The target was an RNA-binding S4 domain-containing protein from unclassified Anderseniella.

Target sequence: MADEAGRDVQRVDRWLWFARFVKTRALAQRLVAKGKVRVNRTRVTKPSQLVSPGDVVSLMNRDHIKVVEVVATGTRRGPAPEARLLYCEINPASDSAPCTATHHVRTSTLDDPPRKCKFTGNPPDTGNS

Starting minibinder sequence: QKIYYETIRDFMLDWLEEQKEKAKGSKELEQLLDEYEKAVKNGKYLDQESFDDMVAEVKKKKQ

In silico complex, binder last:
């Protein structure tokens, strides 16, 4: 039974590394310690903070912000296609809830990033109001 | 979708706060950062593309 690797919880520093958001575990720990990672909008500074499927993990690395939902914990740092199975991207192009369990329902080609959709820059902020 | 915008705003405000700490001594940069902070607090520029533009502008004006 693969408990930590196969269970519903995993340290955020390890999860980031398994999901290939960072190249090394040391970089993951550094990003967390610098306050560049949030779980469910809450800033985390402990690399041992646990995450589980359904949590929203977000990070800023170098000024690029990623917001993702944890789909599964990992067992290893595999190649990129395997790592992409651990998360689902949350983008403004999706008006629905984050990807919430239907892993094999999306039939988009791999490697295609989601397109921007109805929001084309500024959020609604009409000048009159 | 709401969590996306709220999270981006959180990070952008964090980043702007860091830049304001670094900008002491540059009046031009302080004014730019203050304008961005007001806009972001008002819900403007809440996407990665706008953040990239903001970062590039600040880098051009930094010392």
């Amino acid at each position: 039974m693969a408990d930590e690797a196969g269970r519903d919880v995993q340290r955020v520093d390890r999860w980031l590394w398994f999901a290939r958001f960072v190249k090394t575990r040391a970089l993951a720990q550094r990003l967390v310690a610098k306050g560049k990672v949030r779980v469910n909008r809450t800033r985390v500074t402990k690399p041992s903070q646990l995450v589980s499927p359904g949590d929203v993990v977000s990070l800023m690395n170098r000024d690029h912000i990623k917001v993702v939902e944890v789909v599964a914990t990992g067992t290893r740092r595999g190649p990129a296609p395997e790592a992409r199975l651990l998360y689902c991207e949350i983008n403004p192009a999706s008006d629905s809830a984050p990807c919430t369990a239907t892993h094999h329902v999306r039939t988009s080609t791999l490697d295609d990033p989601p397109r921007k959709c109805k929001f084309t820059g500024n959020p609604p902020d009409t000048g009159n109001s | 979708q709401k969590i996306y915008y709220e999270t981006i705003r959180d990070f952008m405000l964090d980043w702007l706060e860091e830049q304001k700490e670094k900008a002491k001594g540059s009046k031009e940069l302080e004014q730019l950062l203050d304008e961005y902070e007001k806009a972001v607090k008002n819900g403007k520029y809440l996407d990665q593309e706008s953040f990239d533009d903001m970062v590039a502008e600040v880098k051009k004006k930094k010392q």

All structures and binding effects described here were predicted by computation, not measured in a laboratory.

The first candidate made a combined change to the binder, Y4I+F11N+L46F, and predicted binding declined sharply. In the starting design, which served as the baseline, Y4 lay against target V67, I90, N91 and P92, while F11 covered target K36, R38, S58, L59, M60 and I65. Binder L46, in a loop, had no lasting contact. The candidate could not be placed reliably on the target. Removing both aromatic rings from helix 1 was a plausible cause, though no single substitution could be blamed.

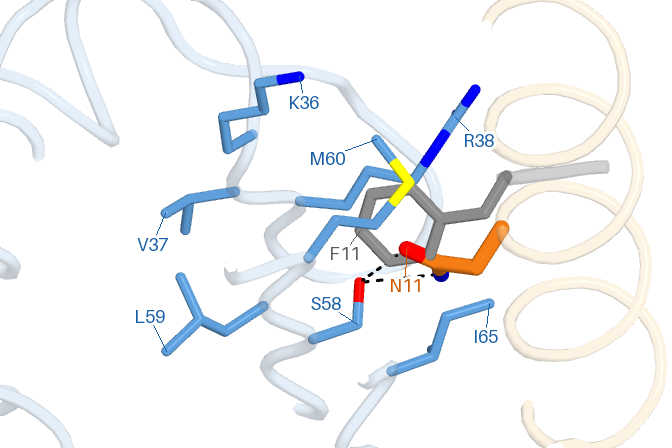
F11N is shown near target R38, S58, M60 and I65, with the old side chain gray, the new one orange and target residues blue. Dashes in these pictures mark polar contacts in a single prediction; some don't hold up in repeat predictions, and the text doesn't count them.

Model output for Q48M+E49M indicated severely impaired binding. Binder Q48, in helix 3, had hydrogen-bonded to the backbone of target D63 and I65 and rested against H64. Methionine lacks the amide that made those bonds, and M48 lost hold of the target as the binder moved. Position 49 was uninvolved either way, making Q48 the likelier loss.

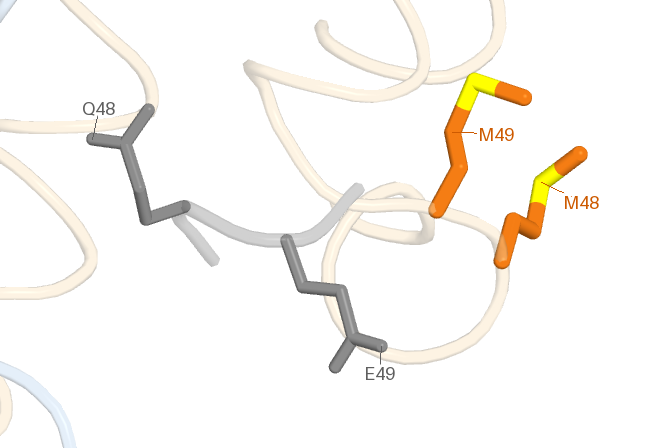
Q48M+E49M is shown with the old binder laid onto the new pose and no target residue close enough to draw.

Against the baseline, Y4R likely lost on binding by a wide margin. The arginine kept the tyrosine's neighbors, target V67, I90, N91 and P92, and even added a hydrogen bond to the I90 backbone. Contacts alone therefore did not explain the result, but a flexible, charged side chain may have suited this largely nonpolar patch less well than a ring.

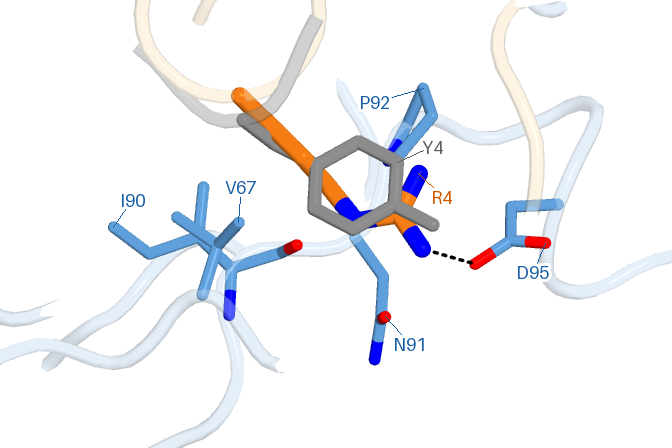
Y4R is shown near target V67, I90, N91 and P92, with the old binder laid onto the new pose.

The D10Y+K44A variant was predicted to leave the binder less able to bind. D10, in helix 1, had formed salt bridges with target R38 and R41, whereas the neutral tyrosine only leaned on R38. Binder loop position 44 stayed out of the interface, so the missing charge was the main suspect.

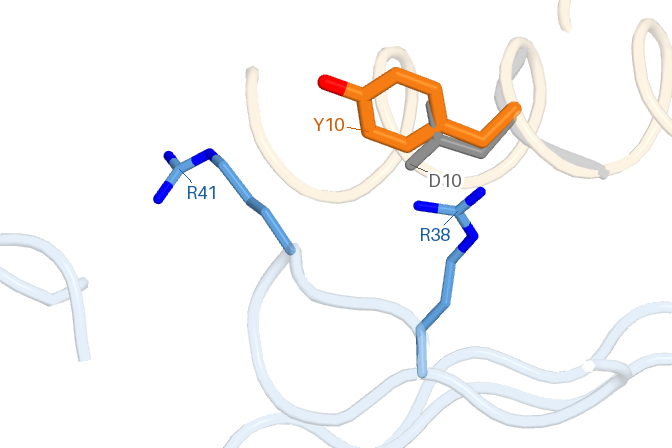
D10Y is shown beside target R38 and R41, with the old binder laid onto the new pose.

Applied to the baseline, T7A disfavored binding in the model. Threonine and alanine both touched target V67. Elsewhere, binder I3 lost target R41 and binder F11 gained target V37, a small exchange that offered no clear explanation.

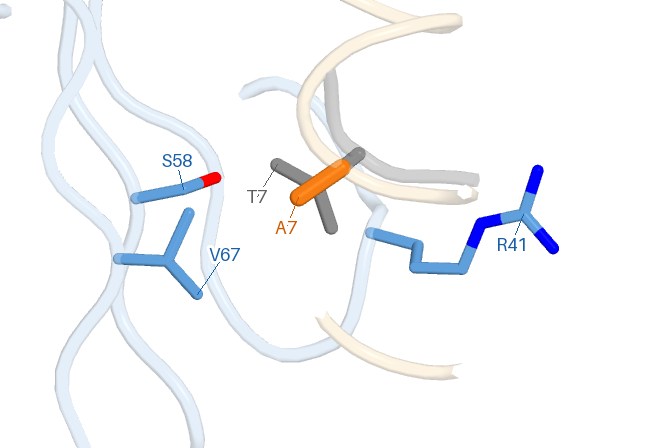
T7A is shown near target R41, S58 and V67.

The next change was Q1S+I8M, and the predicted outcome was an improvement. At the binder's N-terminus, Q1 had only grazed target S94 and D95. The serine settled against S94, and its backbone hydrogen-bonded to that of D95. M8 kept the nonpolar contact that I8 had made with target I65. Either substitution could have helped, and both entered the baseline.

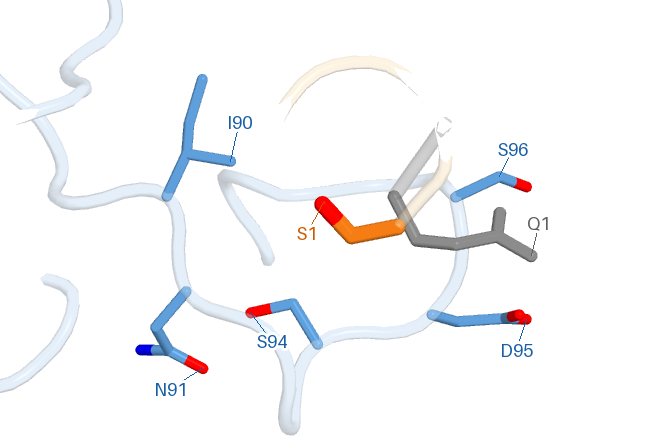
Q1S is shown near target N91, S94 and D95.

For D10Y alone, the model returned impaired binding. The tyrosine again touched target R38 but gave up the salt bridges to R38 and R41. With K44A absent, the cost could be assigned to position 10, where an acid apparently suited the neighboring arginines better.

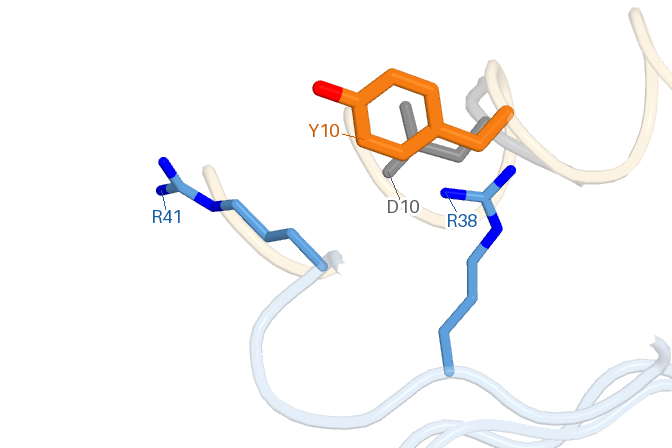
D10Y is shown beside target R38 and R41.

Compared with the baseline, F11H likely won on binding. The histidine retained target R38, S58, L59 and I65, let go of K36 and M60, and added a hydrogen bond to S58. A ring that also carried polar atoms seemed to fit this mixed polar and nonpolar surface well. F11H was carried forward.

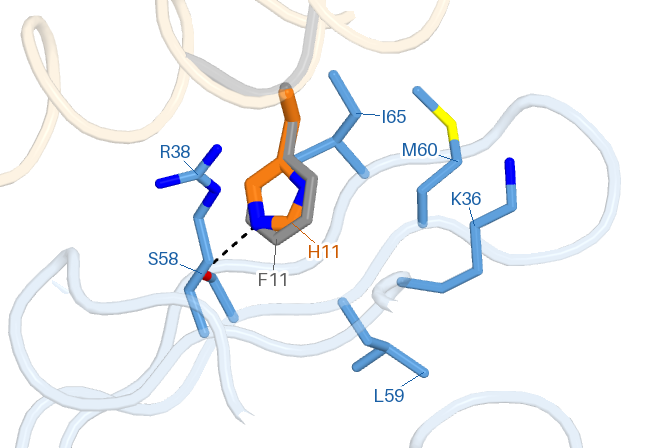
F11H is shown among target R38, S58, L59 and I65, with the old binder laid onto the new pose.

The Q31A+E49P variant was expected to bind about as well as the baseline. Neither position 31 in helix 2 nor position 49 in helix 3 engaged the target before or after, which probably explained the tolerance. The baseline stayed unchanged.

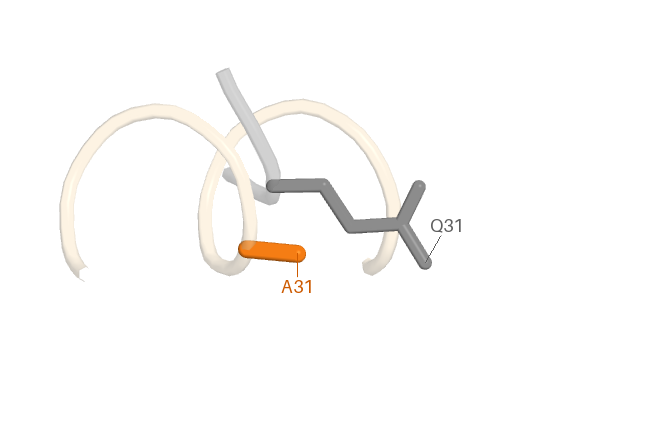
Q31A is shown with no target residue close enough to draw.

Introducing S1A+D10G+D14E disfavored predicted binding. Binder S1, by then modelled against target P92 and S94, became an alanine that contacted D95 instead. E14 preserved the salt bridges of D14 to target R38 and R43, but G10 lost those of D10 to R38 and R41. Glycine also tends to destabilize helices, so D10G was a reasonable suspect, although it was not tested alone.

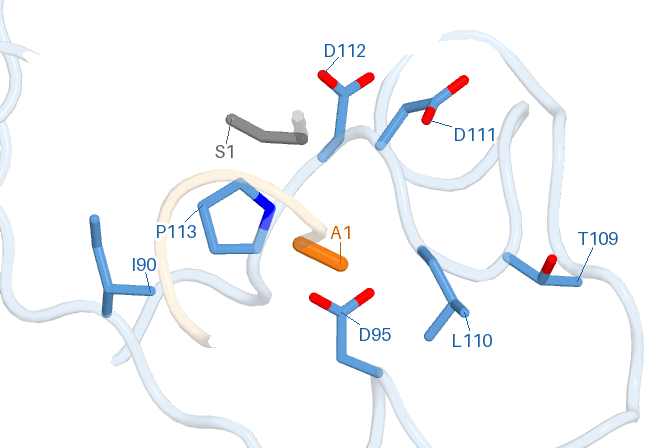
S1A is shown near target I90 and D95.

The binder then received K2E+T7A+F51L, and predicted binding improved. Position 2 lost a backbone hydrogen bond to target D95, while A7 still touched V67. In helix 3, L51 kept the phenylalanine's nonpolar partners, target M60 and I65, but not D63. Binder H11 and Q48 gained hydrogen bonds to the backbone of target S58 and D63, respectively, as some other contacts lapsed. All three substitutions joined the baseline without individual credit. T7A had been unfavorable alone, so it either depended on context or was outweighed here.

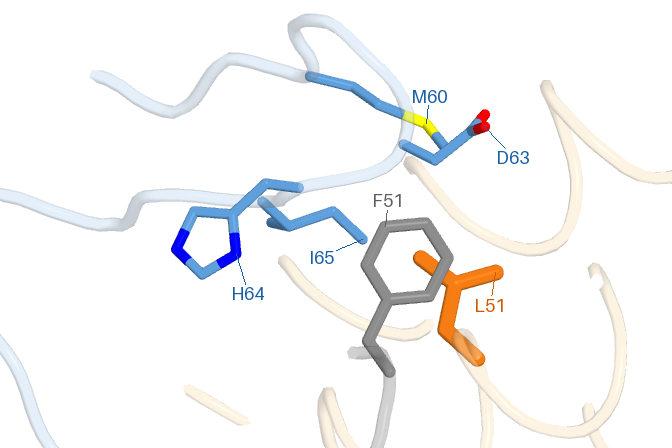
F51L is shown near target M60, D63 and I65.

Model output for E6Y+Q48R pointed to weaker binding. Binder Y6 still lay against target R41 but could not form the glutamate's salt bridge. R48 merely brushed target I65, losing the glutamine's hydrogen bonds to the target backbone, and the binder changed position. Either loss could have mattered.

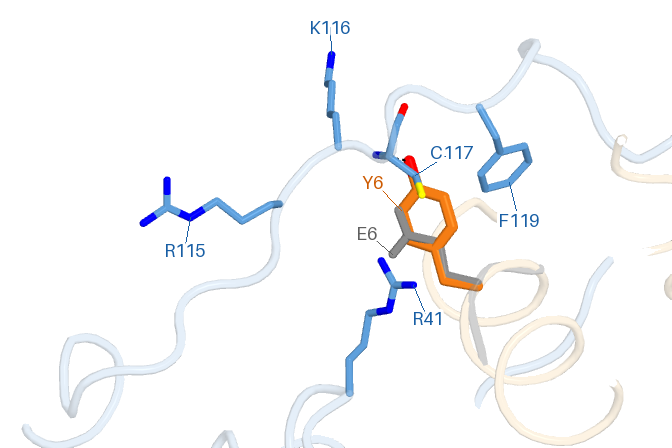
E6Y is shown near target R41, with the old binder laid onto the new pose.

Set against the baseline, L51N likely lost heavily on binding. The asparagine stayed beside target I65 and hydrogen-bonded to the D63 backbone, but it lost M60, and binder Q48 gave up its own bond to D63. The new polar contact was apparently poor compensation for leucine's hydrophobic packing.

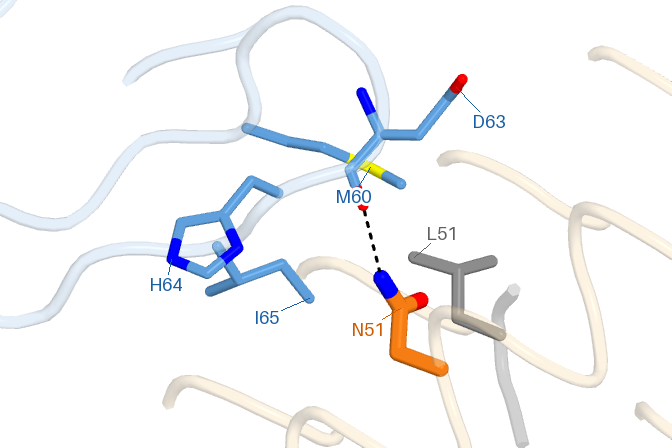
L51N is shown near target M60, D63 and I65.

The H11E variant was computed to be less able to bind. The glutamate formed a salt bridge with target R38, still hydrogen-bonded to S58 and still touched L59 and I65. It lacked the histidine's bond to the S58 backbone, however, and had no ring. Shape and packing probably counted for more here than an added charge pair.

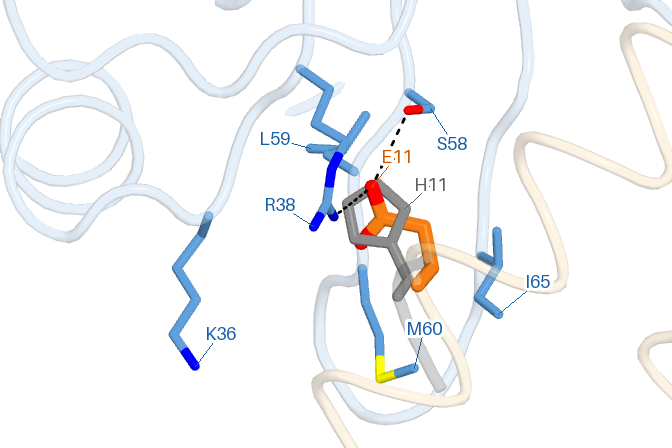
H11E is shown among target R38, S58, L59 and I65.

Applied together, I3V+Y4F+A7F disfavored binding in the prediction. Binder I3 had reached target V56, I90 and D95, but the shorter valine held none of them. F4 kept the tyrosine's contacts, while F7 spread beyond target V67 to N40, R41, V56 and S58. The lost isoleucine packing or crowding by F7 might have been responsible.

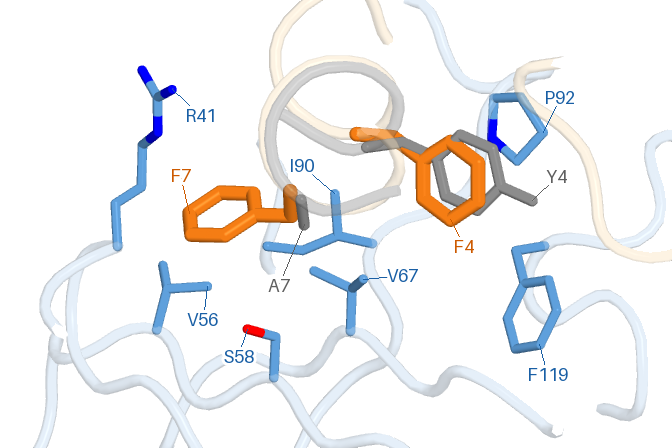
Y4F+A7F is shown near target R41, V56, V67, I90 and P92.

Another candidate carried S1V+E2A, and the predicted outcome was a steep decline. Binder S1 had only skimmed target N91, P92, S94 and D95, and V1 rested on P92. A2 lost the glutamate's faint contact with D95. Such minor differences did not account for so large an effect.

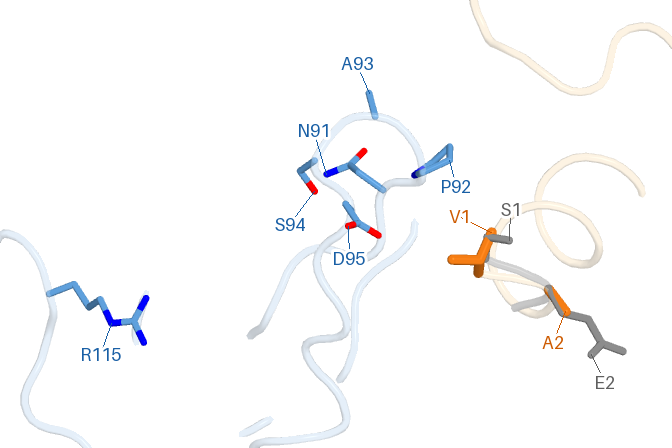
S1V+E2A is shown near target N91, P92, S94 and D95.

For M12Q, the model gave greatly impaired binding. Both side chains made only marginal contact with target I65, yet the binder sat differently on the target. The methionine may have supported the binder's own helical packing, a role that a polar glutamine would fill poorly.

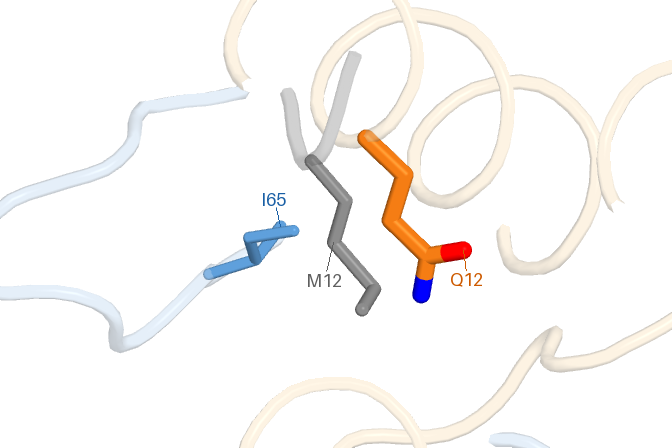
M12Q is shown beside target I65.

Relative to the baseline, Y5R+W15R+L51K likely lost badly on binding. Binder position 5 let go of target P92. R15 exchanged tryptophan's contact with target M60 for a salt bridge to D63, and K51 exchanged M60 and I65 for a hydrogen bond to the D63 backbone. Binder Q48 also lost target H64 and I65. Trading nonpolar surface for charge probably hurt, consistent with L51N, though the substitutions could not be separated.

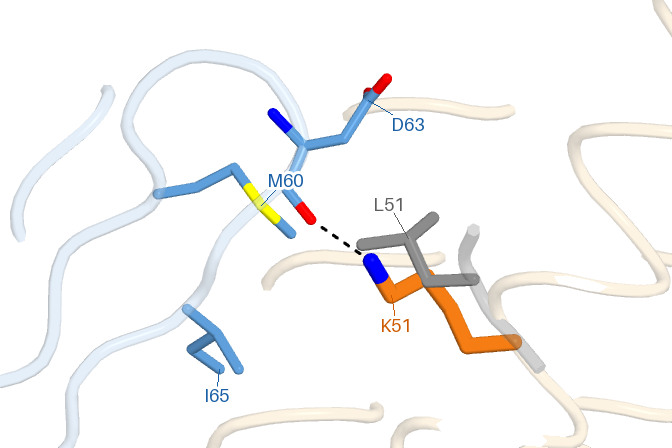
L51K is shown near target M60, D63 and I65.

The best design overall carried Q1S+K2E+T7A+I8M+F11H+F51L. It was predicted to bind far better than the starting design, with a confidently modelled interface.

Final sequence: SEIYYEAMRDHMLDWLEEQKEKAKGSKELEQLLDEYEKAVKNGKYLDQESLDDMVAEVKKKKQ

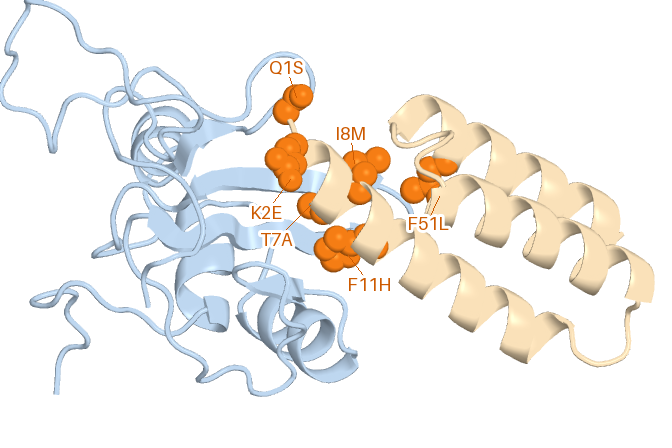
The whole final complex is shown with the target pale blue, the binder pale orange and side chains that differ from the start as orange spheres.

Taken together, the predictions favored a binder that met this target with helices 1 and 3. At binder position 11, histidine did best, apparently by combining ring packing with hydrogen bonds to target S58. Position 4 favored tyrosine over arginine against target V67, I90 and P92, flanked by I3 and Y5. Position 51 favored a hydrophobic side chain against target M60 and I65, where binder W15 and M8 also made contact. The best design's acidic E6, D10, D14 and E18 faced the target's basic K36, R38, R41 and R43, with the clearest evidence for D10. Glutamine at binder position 48 supplied hydrogen bonds to the target backbone at D63 and I65, and both candidates that replaced it fared worse.

The predictions argued against removing the acid at position 10, placing glutamate at 11 or putting polar side chains at 12 or 51. More tentatively, they discouraged bulk at position 7 and replacing the N-terminal S1 and E2, while positions 31 and 49 tolerated alanine and proline. An added salt bridge or hydrogen bond repeatedly failed to improve predicted binding when it came at the cost of a ring or a well-fitted nonpolar side chain.